The starting design was a 125-residue nanobody modelled against a bacterial phosphoglycolate phosphatase. It laid its CDR3 loop along a strand of the enzyme and the helix beside it, while CDR2 reached toward the same helix. Nothing here was measured: every structure and every effect on binding was predicted.

The target: MYNTYIFDLDGTLLDTITDLAASCNYALRTHGMPEHSVDDVRRFVGNGVRKLMERAIPHGAENPDFEATFATFREHYMHHSLDTTQPYPGIPEVLAELKARGCRLAVVSNKMMAATVELCRHFFPDTIEVAIGEHEAEGIRKKPAPDTVFAALRELGVEKDRAVYVGDSDVDVQTAANSGLPCISVLWGFRDRDFLIQHGAKTFISAPSELLL

The starting nanobody: EVQLVESGGGLVQPGGSLRLSCAASGFDFKYSAMSWVRQAPGKGLEWIGRIEFSGSTDYNPSLKSLVTISRDNSKNTLYLQMNSLRAEDTATYYCAKFSRYSVRRSSDLGGVDYWGQGTTVTVSS

Computed backbone of the complex, before any changes:
């Protein structure tokens, strides 16, 4: 029985793909570059927003317009992250029940720190206590390094022995392993079952209510 | 070491205005969410409002028309402007710092990791 839940955000708690794709394509269009489908962008997400744009921009980081295009993405997303983003069905109810059981709840994400905090404060202010996004400039490595998970546990003041990681991607499986936590892989997010199995996922759930079982 | 030092309290007449300051040091003020909280004599803590590092504010609805919270990141200073003061606004006023990772509601003081000493405001004729 777990008493602490560390959640990924994109593809796990929040359906963010439409807003991420909109900001990605806005940046690409602004700088005269080919746009991507939502499905393409879904494949690019998980390793932080710089990596998302490296995957989206022709020639990646070697493109002379990379930094300007990335800056356009970041600016647009900070103003548009709530345009269509919503929790997956069942998530608010499950978080409320876990909190009512006395569980401690945190989010760790490779999304920009400011966006991570803003989204969690907007959608989950009564349930999620702690949210940690990407801030490598301050010496905390992004996932799949365990740094953000350990920071979340420290902020909660809890030990990891009864903690579980919940996520939707291969990065989440690896983060949980690097943190020494069990991993629950959700099937409603950005990656399918076969992909997750190929990347070492072992425990799957198809609906948020299964976290209560 | 984190320090929060409030100032600007004192005696003020009903209907008057007062501006409180909170000098902050020992942490990265410009990236911290900050709050004002007050405690009237013999009463519990009452949350006044919170200002995000971006400047966005959230207020206790019962006090929203009477107060304005602002910040000056270049001076590491938090401000509370109070107008149309009443006797019931007599209290000790505290500056409070939230953990940078906290996503609790602004009114949930469990997210506060450091408190100032407080400054006393007395509203009396």
């Amino acid at each position: 029985m777990y008493n602490t839940y560390i959640f990924d955000l994109d593809g796990t708690l929040l359906d963010t793909i439409t807003d991420l794709a909109a900001s990605c394509n806005y940046a690409l269009r602004t700088h005269g570059m080919p746009e991507h489908s939502v499905d393409d962008v879904r494949r690019f997400v998980g390793n932080g927003v710089r990596k998302l744009m490296e995957r989206a921009i022709p020639h990646g980081a070697e493109n002379p317009d990379f930094e300007a295009t990335f800056a356009t993405f970041r600016e647009h997303y900070m103003h548009h992250s709530l345009d269509t983003t919503q929790p997956y069905p069942g998530i608010p109810e499950v978080l409320a029940e876990l909190k009512a059981r006395g569980c401690r709840l945190a989010v760790v994400s490779n999304k920009m720190m400011a966006a991570t905090v803003e989204l969690c404060r907007h959608f989950f202010p009564d349930t999620i206590e702690v949210a940690i996004g990407e801030h490598e400039a301050e010496g905390i490595r992004k996932k799949p390094a365990p740094d953000t998970v350990f920071a979340a546990l420290r902020e909660l003041g809890v030990e990891k022995d009864r903690a579980v990681y919940v996520g939707d991607s291969d990065v989440d499986v690896q983060t949980a392993a690097n943190s020494g936590l069990p991993c629950i892989s959700v099937l409603w997010g950005f990656r399918d079952r076969d992909f997750l199995i190929q990347h070492g996922a072992k425990t799957f759930i198809s609906a948020p209510s299964e976290l209560l079982l | 070491e984190v320090q929060l030092v409030e100032s600007g309290g004192g005696l003020v007449q009903p209907g008057g205005s007062l501006r409180l300051s909170c000098a902050a040091s020992g942490f990265d003020f410009k990236y911290s969410a900050m709050s004002w909280v007050r405690q009237a004599p013999g009463k519990g803590l009452e949350w006044i409002g919170r200002i995000e590092f971006s400047g966005s504010t959230d207020y206790n609805p019962s006090l929203k028309s009477l107060v304005t919270i602002s910040r000056d990141n270049s001076k590491n200073t938090l401000y509370l402007q109070m107008n149309s003061l009443r006797a019931e606004d007599t209290a000790t006023y505290y500056c409070a710092k939230f953990s940078r990772y906290s996503v609790r509601r602004s009114s949930d003081l469990g997210g506060v990791d450091y408190w100032g000493q407080g400054t006393t405001v007395t509203v009396s004729s």

Residues are numbered straight along each chain, without an antibody scheme. In CDR3, Y101 and V103 rested against the target and made backbone hydrogen bonds to its A131 and E129. Around them, the binder's R100, R104 and R105 formed salt bridges with the target's E138, E129 and D126. In CDR2, E52 paired with the target's R121.

The first mutant changed Y to D at position 31 in CDR1 and F to M at position 53 in CDR2. Y31 had no lasting contact, and F53 only grazed the target's A114. The result was a predicted gain, making this the current lead. Neither new residue held a steady contact, so the interface offered no clear explanation.

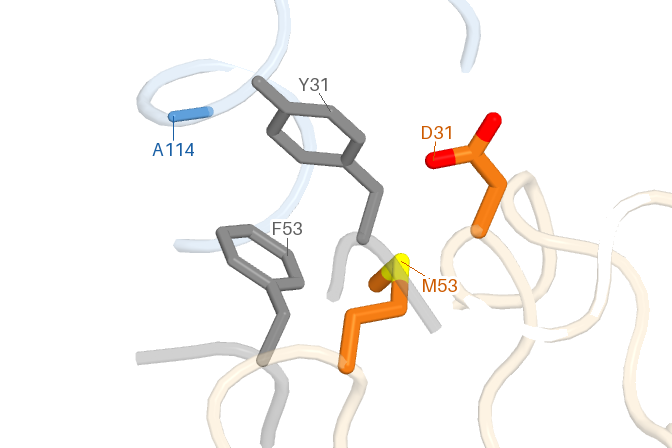
Y to D at position 31 and F to M at position 53, with old side chains gray, new ones orange and target A114 blue. Here and below, any dashes link polar atoms that lie close in one sampled model; a bond that most other predictions lack is treated as absent in the text.

Next came Y to Q at position 101 and V to D at position 103. Y101 lay against the target's M113, I132, H135 and E155, while V103 nestled among its V117, C120, R121 and residues 128 to 131. Predicted binding was far weaker, with no reliable placement of the nanobody. Losing an aromatic ring and putting a charge in a largely nonpolar hollow could both have been costly.

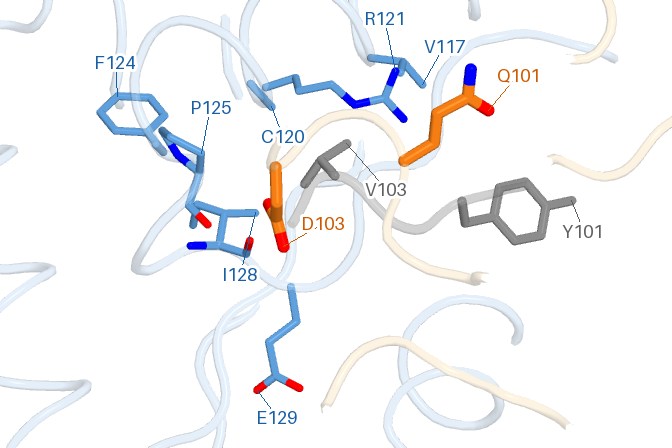
Y to Q at position 101 and V to D at position 103, overlaid on the earlier pose near target V117, C120, R121 and I128.

A change of S to A at position 99 removed a CDR3 serine that hydrogen-bonded to the target's E155. The predicted effect was positive, and the change was kept. The A99 backbone bonded to the target's R121, and CDR2 engaged the helix: M53 met the target's A114, while E52 leaned on its E118 and S54 hydrogen-bonded to it. Releasing the serine's bond may have let the loops settle more snugly.

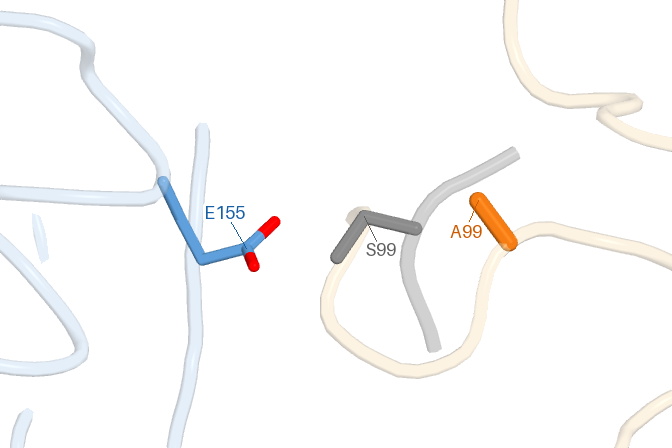
S to A at position 99, with target E155.

Another mutant combined Y to E at position 101 with R to E at position 104. The tyrosine covered the target's M113 and I132 and hydrogen-bonded to H135, whereas R104 now only brushed the target's R121 and P125. A large predicted loss followed, and the binding mode became uncertain. Two new acids probably suited a surface bearing E129 and E155 poorly.

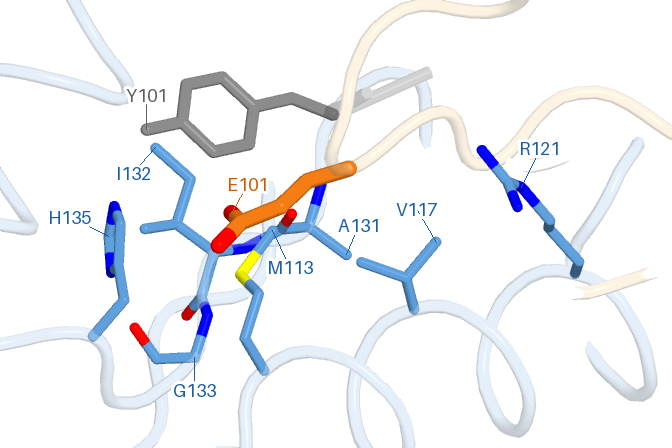
Y to E at position 101, overlaid on the earlier pose near target M113, A131, I132 and H135.

E to D at position 52 was paired with R to Y at position 104, altering both the salt bridge to the target's R121 and that lightly engaged CDR3 arginine. This mutant was far inferior to the current lead by the score. No dependable complex emerged, so a shorter reach at position 52 was only a possible cause.

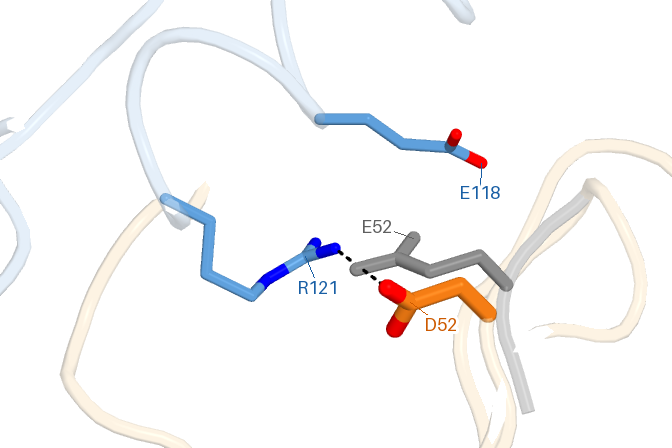
E to D at position 52, with target E118 and R121.

Then came E to W at position 52 and V to I at position 103. The glutamate touched the target's E118 and R121, and the valine filled the hollow by its C120 and I128. The pair was predicted to diminish binding sharply and left the nanobody without a convincing position. Tryptophan could not make the salt bridge, and isoleucine may have crowded the hollow, but their effects could not be separated.

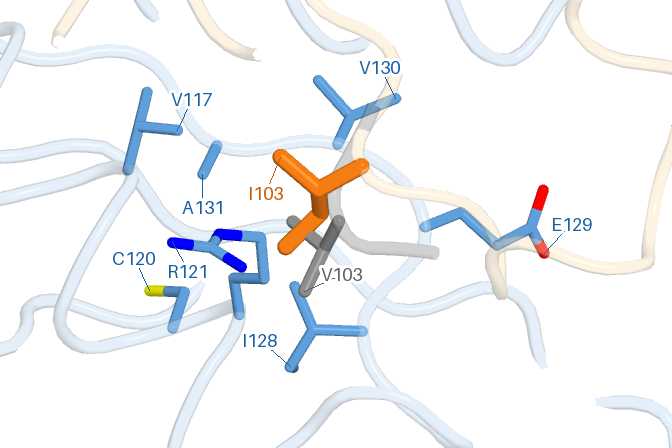
V to I at position 103, among target V117, C120, I128 and V130.

The next mutant made A to I at position 33 and M to F at position 53. A33, in CDR1, skimmed the target's R121, and M53 rested on its A114. The predicted effect was strongly negative. I33 still only skimmed R121, F53 found no stable partner, and the binder's S54 and A99 lost their hydrogen bonds. The added bulk may have pushed CDR2 off the helix.

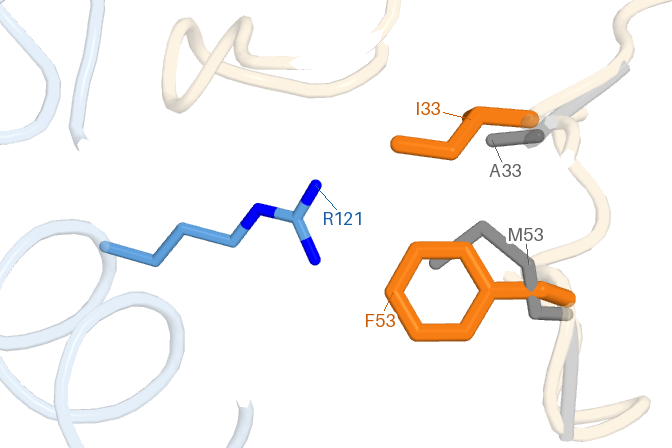
A to I at position 33 and M to F at position 53, with target R121 and the old binder overlaid on the new pose.

On its own, E to R at position 52 reversed the charge that paired with the target's R121. Predicted binding was much weaker. Two arginines now faced each other, and the binder's M53 and S54 lost their holds on the helix. Repulsion in place of attraction was the likely reason.

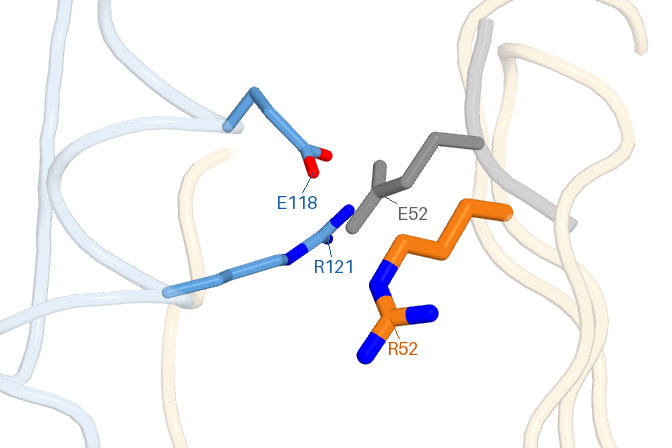
E to R at position 52, with target E118 and R121.

V to R at position 103 replaced the small side chain tucked between the target's helix and strand, near C120 and V130. It brought a large predicted loss, and no trustworthy pose was found. A long, charged side chain probably could not fit the space valine had occupied.

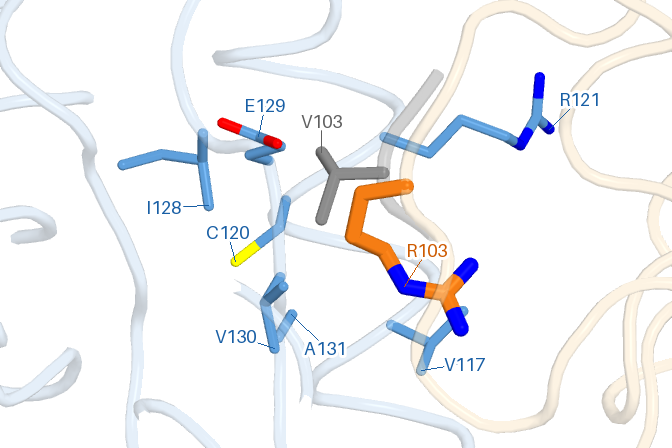
V to R at position 103, among target C120, R121, I128 and V130.

E to D at position 52 was then tried alone, keeping the charge that met the target's R121 but shortening the side chain by one carbon. The predicted effect was heavily negative. D52 made no lasting contact, and the binder's M53 and S54 let go of the target's A114 and E118. Charge apparently helped only if it could reach its partner.

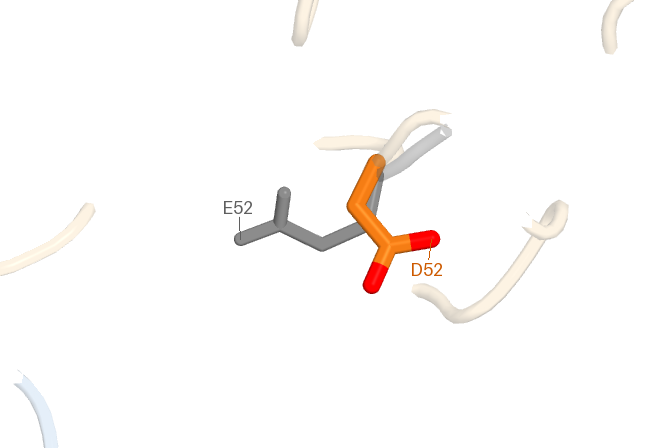
E to D at position 52, with the old binder overlaid on the new pose.

Nearby, S to I at position 54 replaced a residue that hydrogen-bonded to the target's E118 through both backbone and side chain. By the score, this mutant was far inferior. I54 had no steady partner, and the binder's E52 no longer leaned on E118. A small hydroxyl likely suited that acid much better than a branched hydrocarbon.

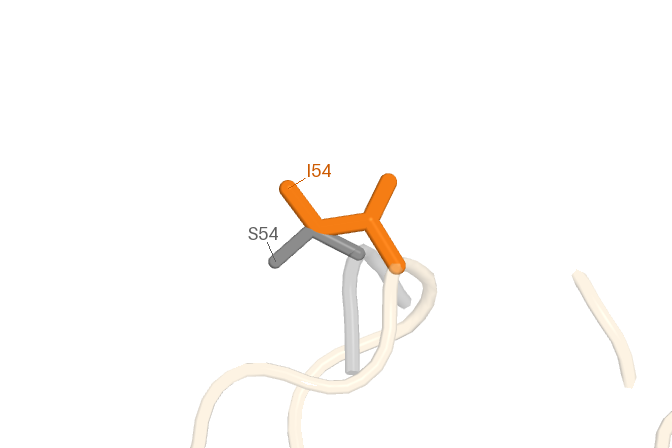
S to I at position 54, with the old binder overlaid on the new pose.

M to F at position 53 returned alongside R to L at position 100. The methionine touched the target's A114, and the arginine paired with its E138. Predicted binding fell far below that of the current lead. F53 did lie against the target's A114 and V117, and L100 against its H135. The new packing perhaps failed to repay the lost salt bridge, though either change could have contributed.

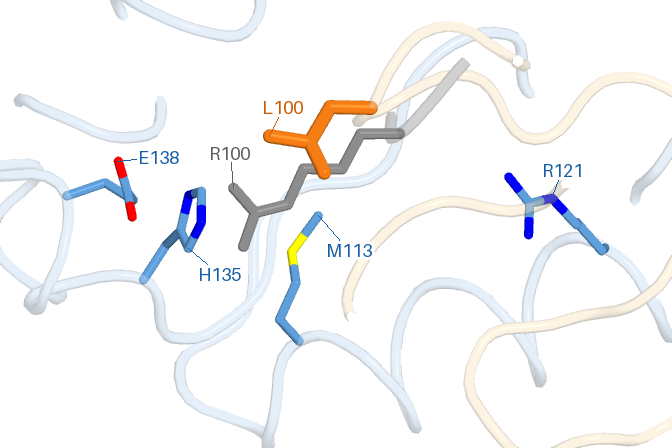
R to L at position 100, with target M113, R121, H135 and E138.

M to R at position 53 put a charge where methionine met the target's A114. This was predicted to diminish binding greatly. R53 settled on nothing, and the binder's E52 and S54 lost their grip on the target's E118. The small nonpolar patch probably had little to offer arginine.

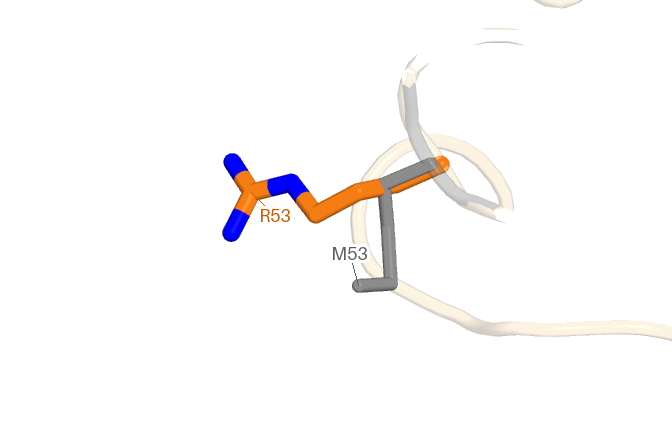
M to R at position 53, with the old binder overlaid on the new pose.

E to N at position 52 swapped the acid paired with the target's R121 for a shorter, neutral amide. The predicted loss was large. N52 only grazed R121, although the binder's M53 and S54 kept their contacts. That pointed to the salt bridge itself as important.

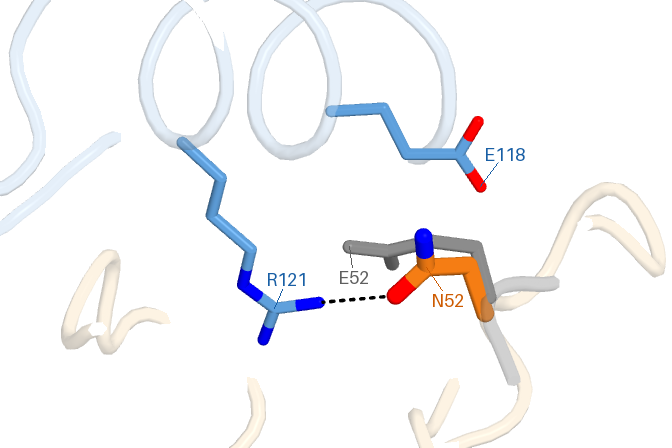
E to N at position 52, with target E118 and R121.

Another pairing, M to Y at position 53 and R to E at position 100, altered the contacts with the target's A114 and E138. Predicted binding was much weaker. Y53 reached the target's E75 and M78, while E100 hydrogen-bonded to its H135. These new partners seemingly did not make up for the original ones.

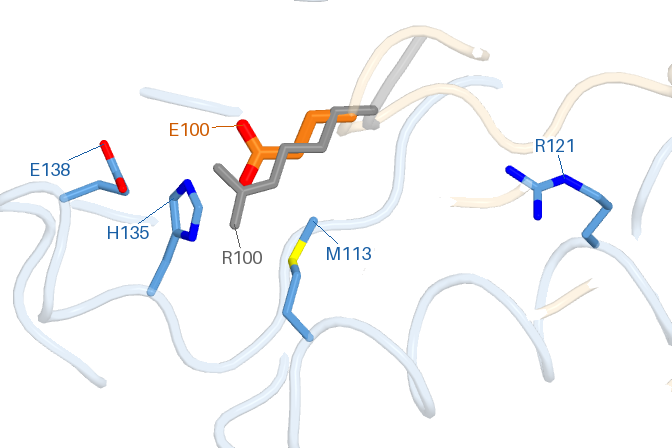
R to E at position 100, with target M113, R121, H135 and E138.

S to F at position 56 in CDR2 came with F to I at position 98 in CDR3. S56 lightly touched the target's E118, and F98 pressed on its R121. Together they were predicted to boost binding, and the mutant became the current lead. Both new residues made only glancing contact, but the binder's R50, V103 and R104 gained packing against the target's R121, V117 and E129, respectively. The benefit may have come from a subtle reseating, and it arrived despite the loss of A99's hydrogen bond.

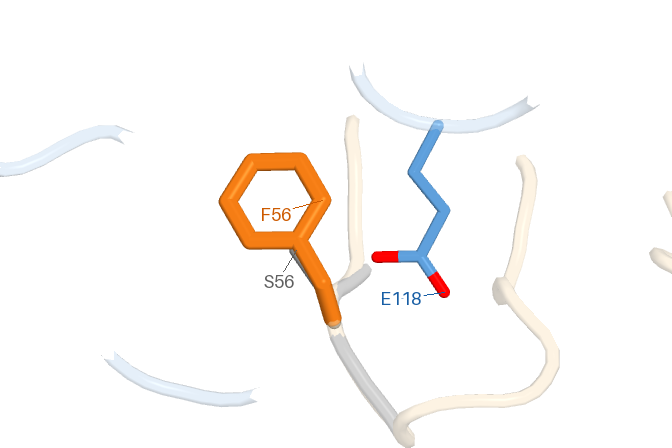
S to F at position 56, with target E118.

From that lead came Y to R at position 101 and R to F at position 105. Y101 still lay on its patch and hydrogen-bonded to the target's H135, while R105 held the target's P125 and D126. The outcome was a large predicted loss. R101 kept much of the packing and formed a salt bridge with the target's E155 but gave up H135, and F105 had no stable contact. Either missing attachment could have been responsible.

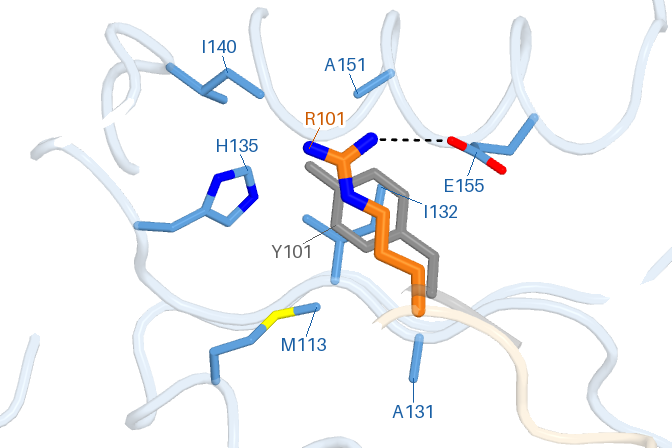
Y to R at position 101, with target M113, I132, H135 and E155.

The best design overall carried Y to D at position 31, F to M at position 53, S to F at position 56, F to I at position 98 and S to A at position 99. Its predicted binding was far stronger than the starting design's, and its interface was modelled with confidence.

Its sequence: EVQLVESGGGLVQPGGSLRLSCAASGFDFKDSAMSWVRQAPGKGLEWIGRIEMSGFTDYNPSLKSLVTISRDNSKNTLYLQMNSLRAEDTATYYCAKIARYSVRRSSDLGGVDYWGQGTTVTVSS

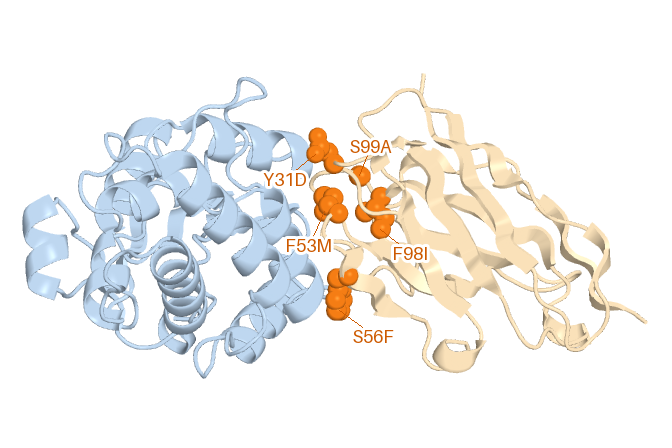
The whole final complex, with the target pale blue, the binder pale orange and side chains that differ from the start as orange spheres.

Against this target, the predictions favored a CDR3 that bonded backbone to backbone with the target's E129 and A131, with a compact valine at position 103 and a tyrosine at 101 spread over the target's M113, I132 and H135. Arginines at 100 and 105 matched the target's E138 and D126, although positions 100, 101 and 105 were only ever changed in company. In CDR2, the predictions favored a full-length glutamate at 52 for the target's R121, a flexible, nonpolar methionine at 53 for A114, and a small hydrogen-bonding serine at 54 for E118.

The predicted gains came from around these anchors, most clearly from alanine at 99. The changes to avoid were a charge at 103, arginine at 53, a greasy side chain at 54, and anything that shortened, neutralized or reversed the acid at 52.